The target is a bacterial protein, Protein YjdM C-terminal domain-containing protein.

Target sequence: MSDIVVKDSNGTVLVDGDSVTTVKDLKVKGTSETLKRGTLVKNIRLTGRAGEIECNTKKVKGLVLRTEFLKKA

Starting minibinder: MKKMIREVFRNISKKVLKLAIKDLEKGKTDIPYEDGGNKVLSIQKLDGMMKLSLLEVDLETDDVFVYNVNFKDFSPKEARELILKIAKEVLKEL

Structure prediction before any mutation:
Amino acid sequence: MSDIVVKDSNGTVLVDGDSVTTVKDLKVKGTSETLKRGTLVKNIRLTGRAGEIECNTKKVKGLVLRTEFLKKA
Amino acid sequence: MKKMIREVFRNISKKVLKLAIKDLEKGKTDIPYEDGGNKVLSIQKLDGMMKLSLLEVDLETDDVFVYNVNFKDFSPKEARELILKIAKEVLKEL
Repeated sequence: MSDIVVKDSNGTVLVDGDSVTTVKDLKVKGTSETLKRGTLVKNIRLTGRAGEIECNTKKVKGLVLRTEFLKKA
Repeated sequence: MKKMIREVFRNISKKVLKLAIKDLEKGKTDIPYEDGGNKVLSIQKLDGMMKLSLLEVDLETDDVFVYNVNFKDFSPKEARELILKIAKEVLKEL
């Protein structure tokens, strides 16, 4: 039903399964993990909301990231 | 878990905290709350699990912090009740 279009920081459309890179260091609170600038995040999933994606990192499952800090790989 | 929920609510403005509480009491949890242009608080249900997240940009350092709480051992009802309880506790401290 949703026709939400999710775009990276450059306006590039993102879909389930895409890979992205971070454009800044993202410090994940409550963990020792920082997603340093340029970190590749594979196999993203759309949440149904514009401006965000869900992903898994080595230390965090189901992490929600804002797309203004992401670039399609 | 409860410590992270409190930290999230302590890191948003009193105005946004009050809005989140009001919306939670009405059963509305599906929108982001923007705060001061540098923070986004999100409460949402995704794949049957409640999630609480906060993105925070430190305006002095430009550091980006991501807070993420997944309520995987809670029903959506239980998670919403806990979120609301703690949000109200934090509001009383302010």

All structures, and the effects of all sequence changes, are computed predictions rather than measurements.

In the first round, N68 on the binder's fourth strand rests against target L63. How would you describe the impact of N68M on binding? Strongly negative, most likely. Methionine touches target L63 and V64, and binder V57 meets target F69, but binder I43 loses its backbone hydrogen bond to target R49. Position 68 may need a polar group more than extra hydrophobic contact. The starting design remains the parent sequence, the best so far and the base for the next edit.

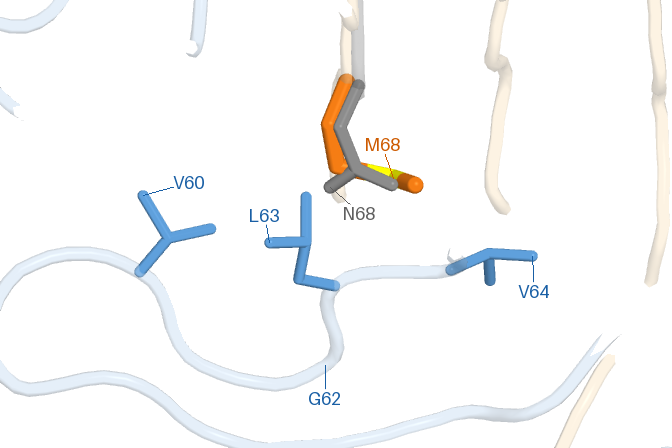
N68M beside target G62, L63 and V64, with the old side chain gray, the new one orange and target residues blue. These views use one predicted model apiece and draw its polar contacts as dashes; the text counts only contacts that most of the models share.

Binder I43, on the second strand, hydrogen-bonds through its backbone to target R49, while binder N68 touches target L63. Can you tell me whether I43E+N68S improves or worsens binding? It is predicted to worsen it greatly. No reliable bound arrangement emerges, so contacts cannot explain the loss, and neither edit can be singled out.

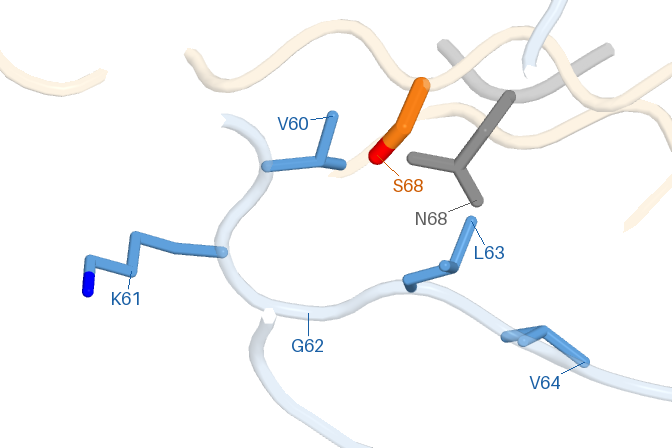
N68S near target K61, G62, L63 and V64.

P32, on the binder's first strand, only grazes target R49. Should P32F be considered a gain-of-binding variant? Yes, it is predicted to gain binding. The ring lies against target R49 and R66, and binder N68 adds a hydrogen bond to the backbone of target G62. An aromatic face suits arginine's flat, charged end, which probably explains the gain. P32F joins the parent sequence.

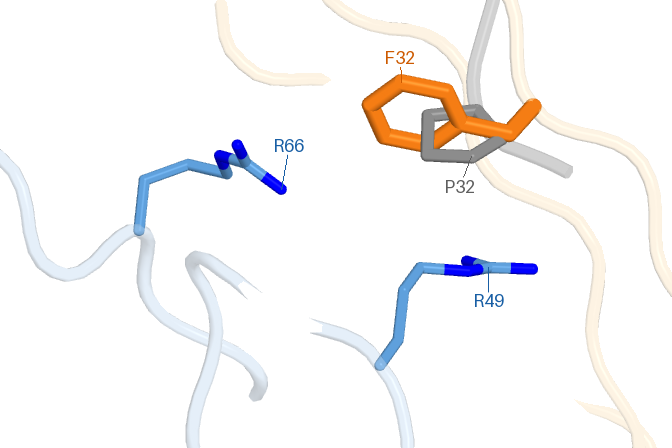
P32F with target R49 and R66.

On the binder's fourth strand, D62 now just brushes target K24, while V66 pairs with the backbone of target K27 and K29 and touches L65. What impact would you expect from D62Y+V66L? A strongly negative one, most likely. The binder can no longer be placed with confidence. Lost charge or added bulk along the paired strands could be responsible.

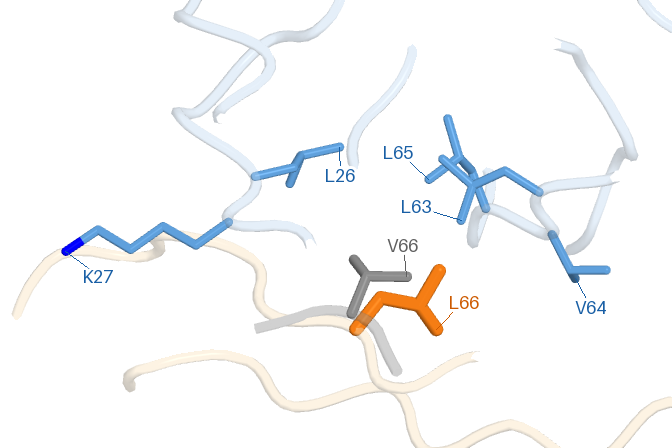
V66L, overlaid on the earlier design's pose, with target L26, K27 and L65.

Consider the same binder aspartate, with its faint contact to target K24. Does D62A alone improve or worsen binding? It worsens it sharply in the prediction, leaving no dependable pose. So light a contact hardly explains this, though negative charge may matter near the target's lysine-rich edge.

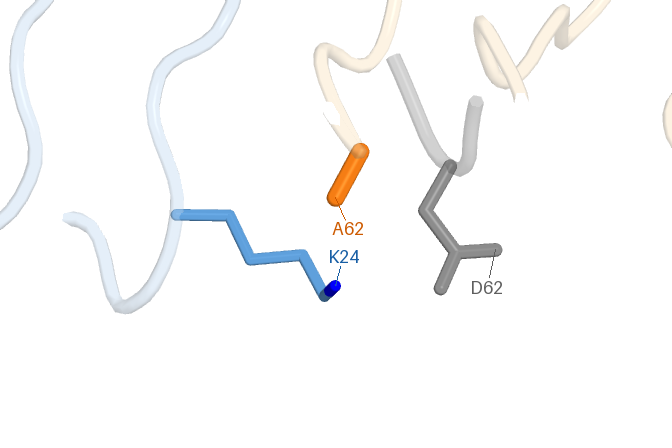
D62A beside target K24.

Binder D62 is still at the fringe of target K24. Should D62E count as a gain-of-binding variant? No, predicted binding is about the same. Glutamate forms a salt bridge with that lysine. Set beside alanine, this suggests that keeping the charge matters more than extending its reach. The parent sequence keeps D62.

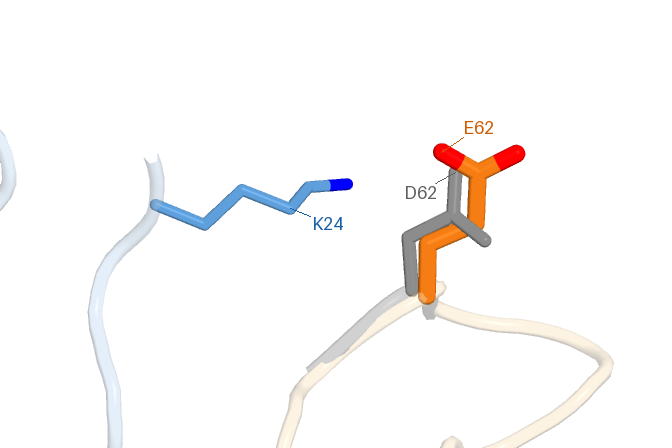
D62E beside target K24.

Binder I31, on the first strand, scarcely meets target R49, and binder D47, in a loop, forms a salt bridge with target R45. How would you describe the impact of I31E+D47L? Very negative, most likely, with no convincing complex. Leucine cannot keep the salt bridge, and glutamate might unsettle the binder's fold, but their effects cannot be separated.

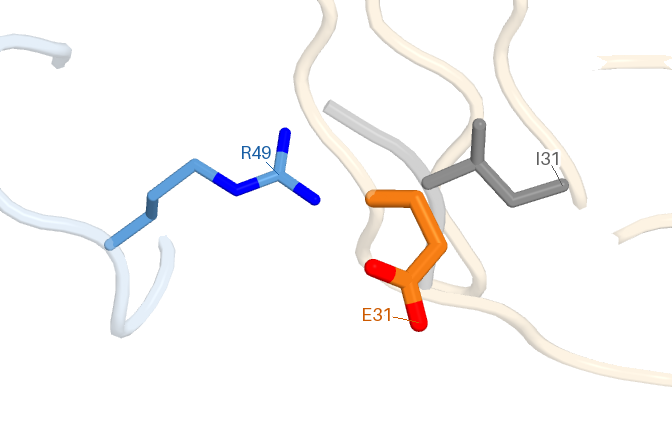
I31E, overlaid on the earlier design's pose, with target R49.

Q44, on the binder's second strand, lies against target R49 and hydrogen-bonds to target E52. Does Q44Y improve or worsen binding? It is expected to worsen it greatly. Tyrosine trades those partners for target T47 and V64. Binder F32 also loses target R66, binder L46 loses target T47, and binder N70 loses its bond to the backbone of target G62. The rigid ring seems to disturb the surrounding fit while giving up a useful polar contact.

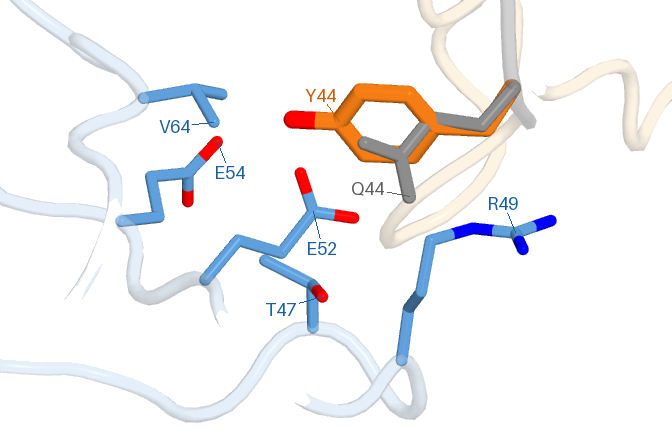
Q44Y among target T47, R49, E52 and V64.

Binder L55, on the third strand, touches target R66 and F69, and binder D63, on the fourth, forms a salt bridge with target K27. Is L55Q+D63E a gain-of-binding variant? Yes, it gains predicted binding. Q55 hydrogen-bonds to the backbone of target V64 and R66 and rests against L65 and R66. E63 keeps the salt bridge, although it nears the like charge of target D25. Binder V40, V57 and D62 gain contact with target R66, F69 and K24 respectively, while binder N68 loses its bond to target G62. Satisfying backbone polar groups is a plausible benefit, but neither edit is tested alone. Both enter the parent sequence.

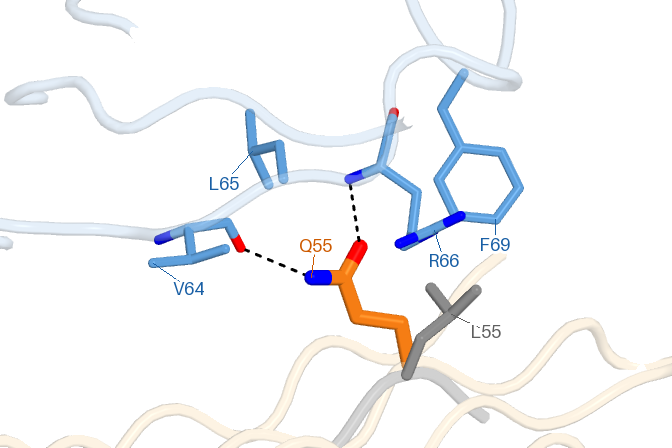
L55Q with target V64, L65, R66 and F69.

K51, on the binder's third strand, makes a salt bridge with target E54, bonds to the backbone of target G62 and touches target V64. How would you rate the impact of K51Y? Negative, most likely. Tyrosine hydrogen-bonds to E54 and touches G62 and V64, while binder L46 loses contact with E54. The ring apparently cannot make up for the lost charge pair and backbone bond.

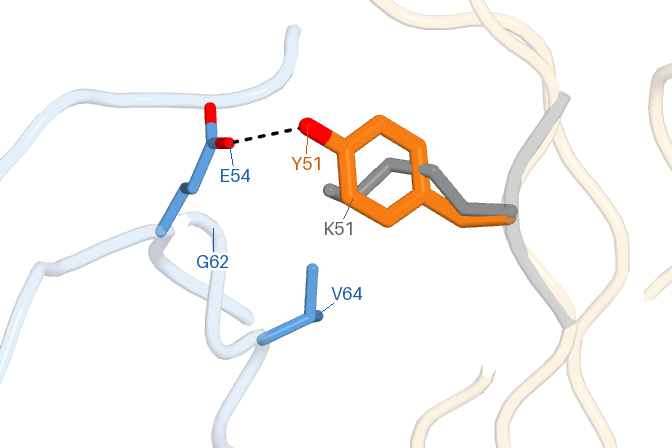
K51Y with target E54, G62 and V64.

Binder V64 touches target K24, L26 and F69 and pairs with the backbone of D25 and K27. Binder N68 touches target L63 and now bonds to the backbone of the target's own V64. Does V64A+N68V improve or worsen binding? It worsens it, according to the prediction. A64 keeps the same partners, but V68 loses the hydrogen bond. Binder D62 and N70 also lose their contacts with target K24 and G62 respectively. Either the missing amide or alanine's smaller surface could account for the decline.

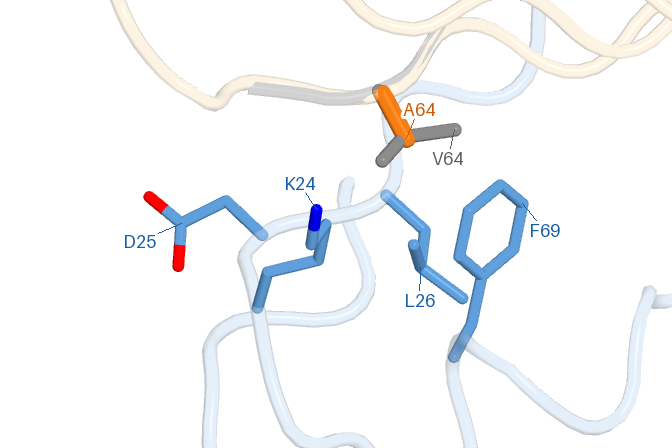
V64A with target K24, D25, L26 and F69.

Binder F32 lies against target R49 and R66. Should F32Y be considered a gain-of-binding variant? No, it is neutral as modelled. Tyrosine keeps both contacts and adds a hydrogen bond to R66, suggesting that the ring supplies most of the benefit. The parent sequence keeps F32.

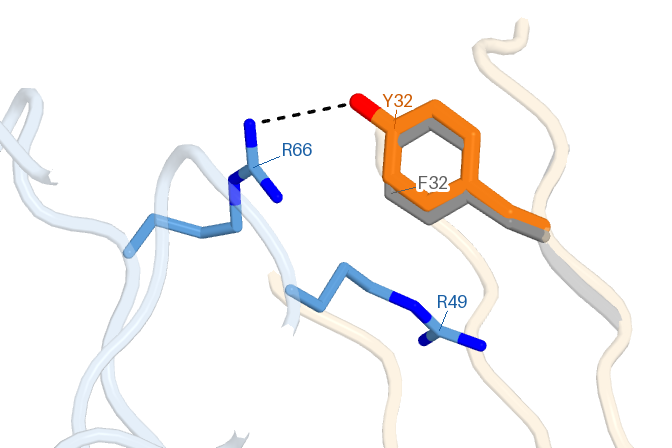
F32Y with target R49 and R66.

Y67, on the binder's fourth strand, leans on target K29. How would you describe the impact of Y67V? Severely negative, most likely, and no trustworthy pose remains. Valine generally suits strands, but it may be too small to cover the lysine's long side chain or to support this part of the binder.

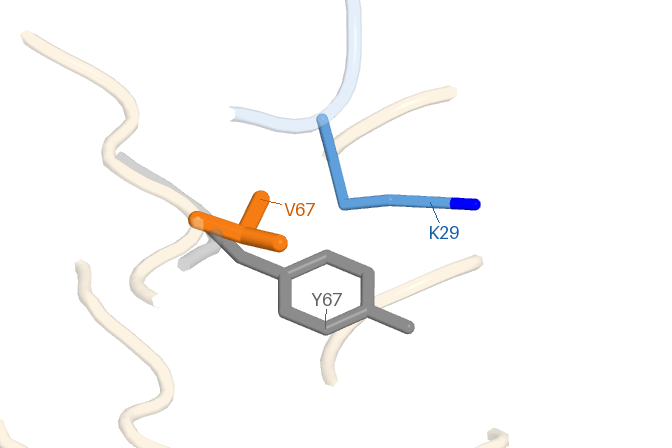
Y67V, overlaid on the earlier design's pose, with target K29.

Nearby, binder F65 contacts target K27 and K29. Can you tell whether F65W improves or worsens binding? Neither; the prediction looks neutral. Tryptophan touches the same lysines, so either ring seems to offer enough surface for their hydrocarbon stems. F65 stays.

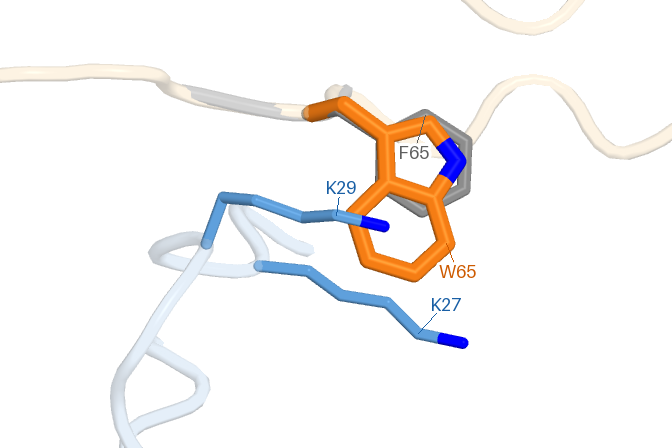
F65W with target K27 and K29.

On the binder's second strand, S42 hydrogen-bonds to target R49, and L46 sits against target T47 and E54. Is S42Y+L46N a gain-of-binding variant? No, it is predicted to lose binding. Y42 touches target V64 and bonds to its backbone, while N46 bonds to target R49. Binder F32 loses R49, and binder K51 loses target V64. The new bonds may not repay the lost packing, though the cost cannot be assigned to one edit.

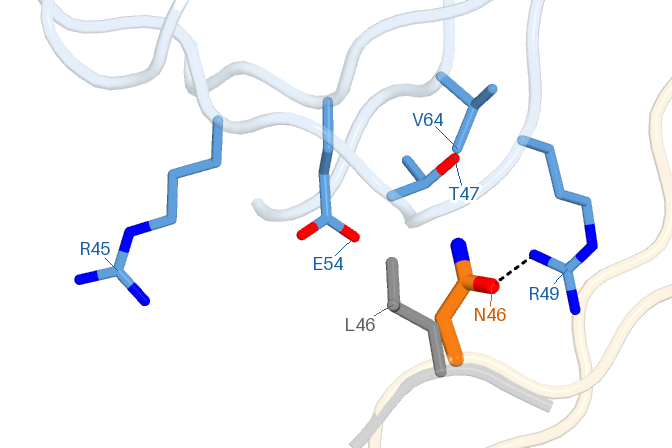
L46N among target R45, T47, R49 and E54.

Binder E7, on the first helix, forms a salt bridge with target K29, and binder Q44 contacts target R49 and E52. What impact does E7K+Q44R have on binding? Negligible, most likely. K7 has no stable target contact. R44 forms a salt bridge with E52 and still lies against R49, now with like charges close together. Gains and losses may cancel, and the parent sequence is unchanged.

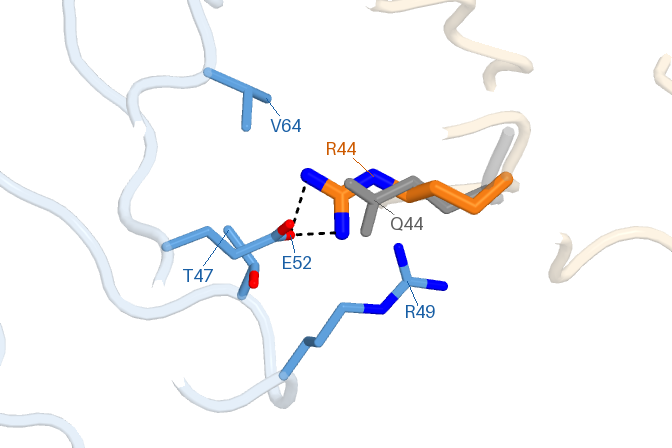
Q44R among target T47, R49, E52 and V64.

Binder N68 touches target L63 and hydrogen-bonds to the backbone of target V64. Does N68Q improve or worsen binding? It is predicted to improve it. Glutamine keeps the same contacts, and binder K51 stops touching target V64, so the contacts do not explain the gain. Perhaps the longer side chain positions its amide more comfortably. N68Q joins the parent sequence.

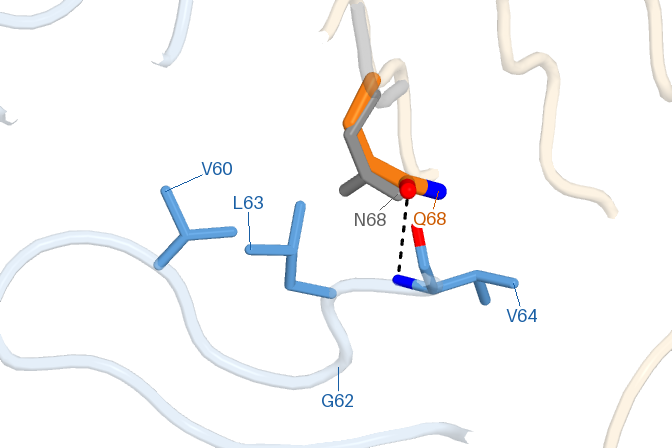
N68Q beside target G62, L63 and V64.

With Q68 in place, binder F32 still rests on target R49 and R66. Should F32Y now be considered a gain-of-binding variant? No, computed binding is again about the same. The hydrogen bond to R66 returns, and the backbones of binder I31 and I43 bond to target R49. Extra bonds may bring little because water can also satisfy these groups. F32 is retained.

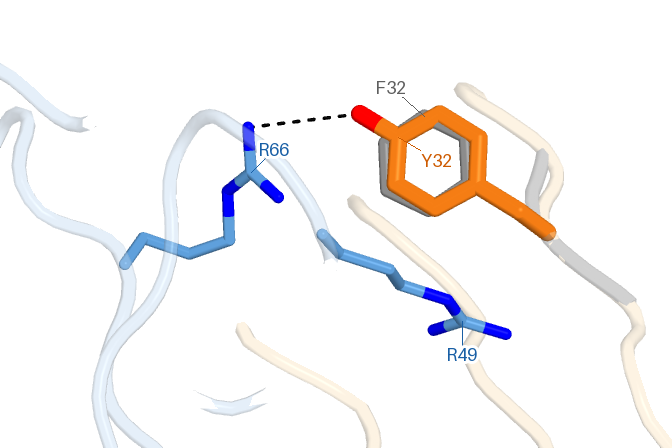
F32Y beside target R49 and R66.

The best design carries P32F+L55Q+D63E+N68Q. Its interface is confidently modelled, and it is predicted to bind far better than the start.

Final sequence: MKKMIREVFRNISKKVLKLAIKDLEKGKTDIFYEDGGNKVLSIQKLDGMMKLSLQEVDLETDEVFVYQVNFKDFSPKEARELILKIAKEVLKEL

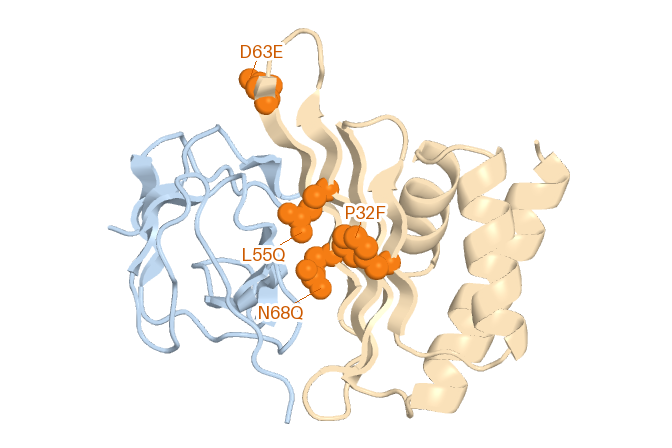
The final complex, with the target pale blue, the binder pale orange and side chains that differ from the start as orange spheres.

Against this target, the predictions favor a binder strand whose V64 and V66 pair with the backbone of target D25, K27 and K29. The lysines along that edge appear to want an acidic residue at binder position 62 and aromatic rings at 65 and 67. Another ring at binder position 32, phenylalanine or tyrosine, suits target R49 and R66.

They also favor side-chain amides that reach the target backbone around V64 and R66: glutamine at binder position 68 and probably at 55, which is tested only alongside D63E. Near target E52 and E54, a long polar residue at binder position 44 and lysine at 51 fare best.

The predictions argue against tyrosine at binder positions 44 or 51, alanine at 62, valine at 67 and methionine at 68. Paired edits suggest, less firmly, preserving binder L46's packing and D47's salt bridge with target R45. An added hydrogen bond or salt bridge does not by itself ensure better predicted binding, especially when it displaces existing contacts.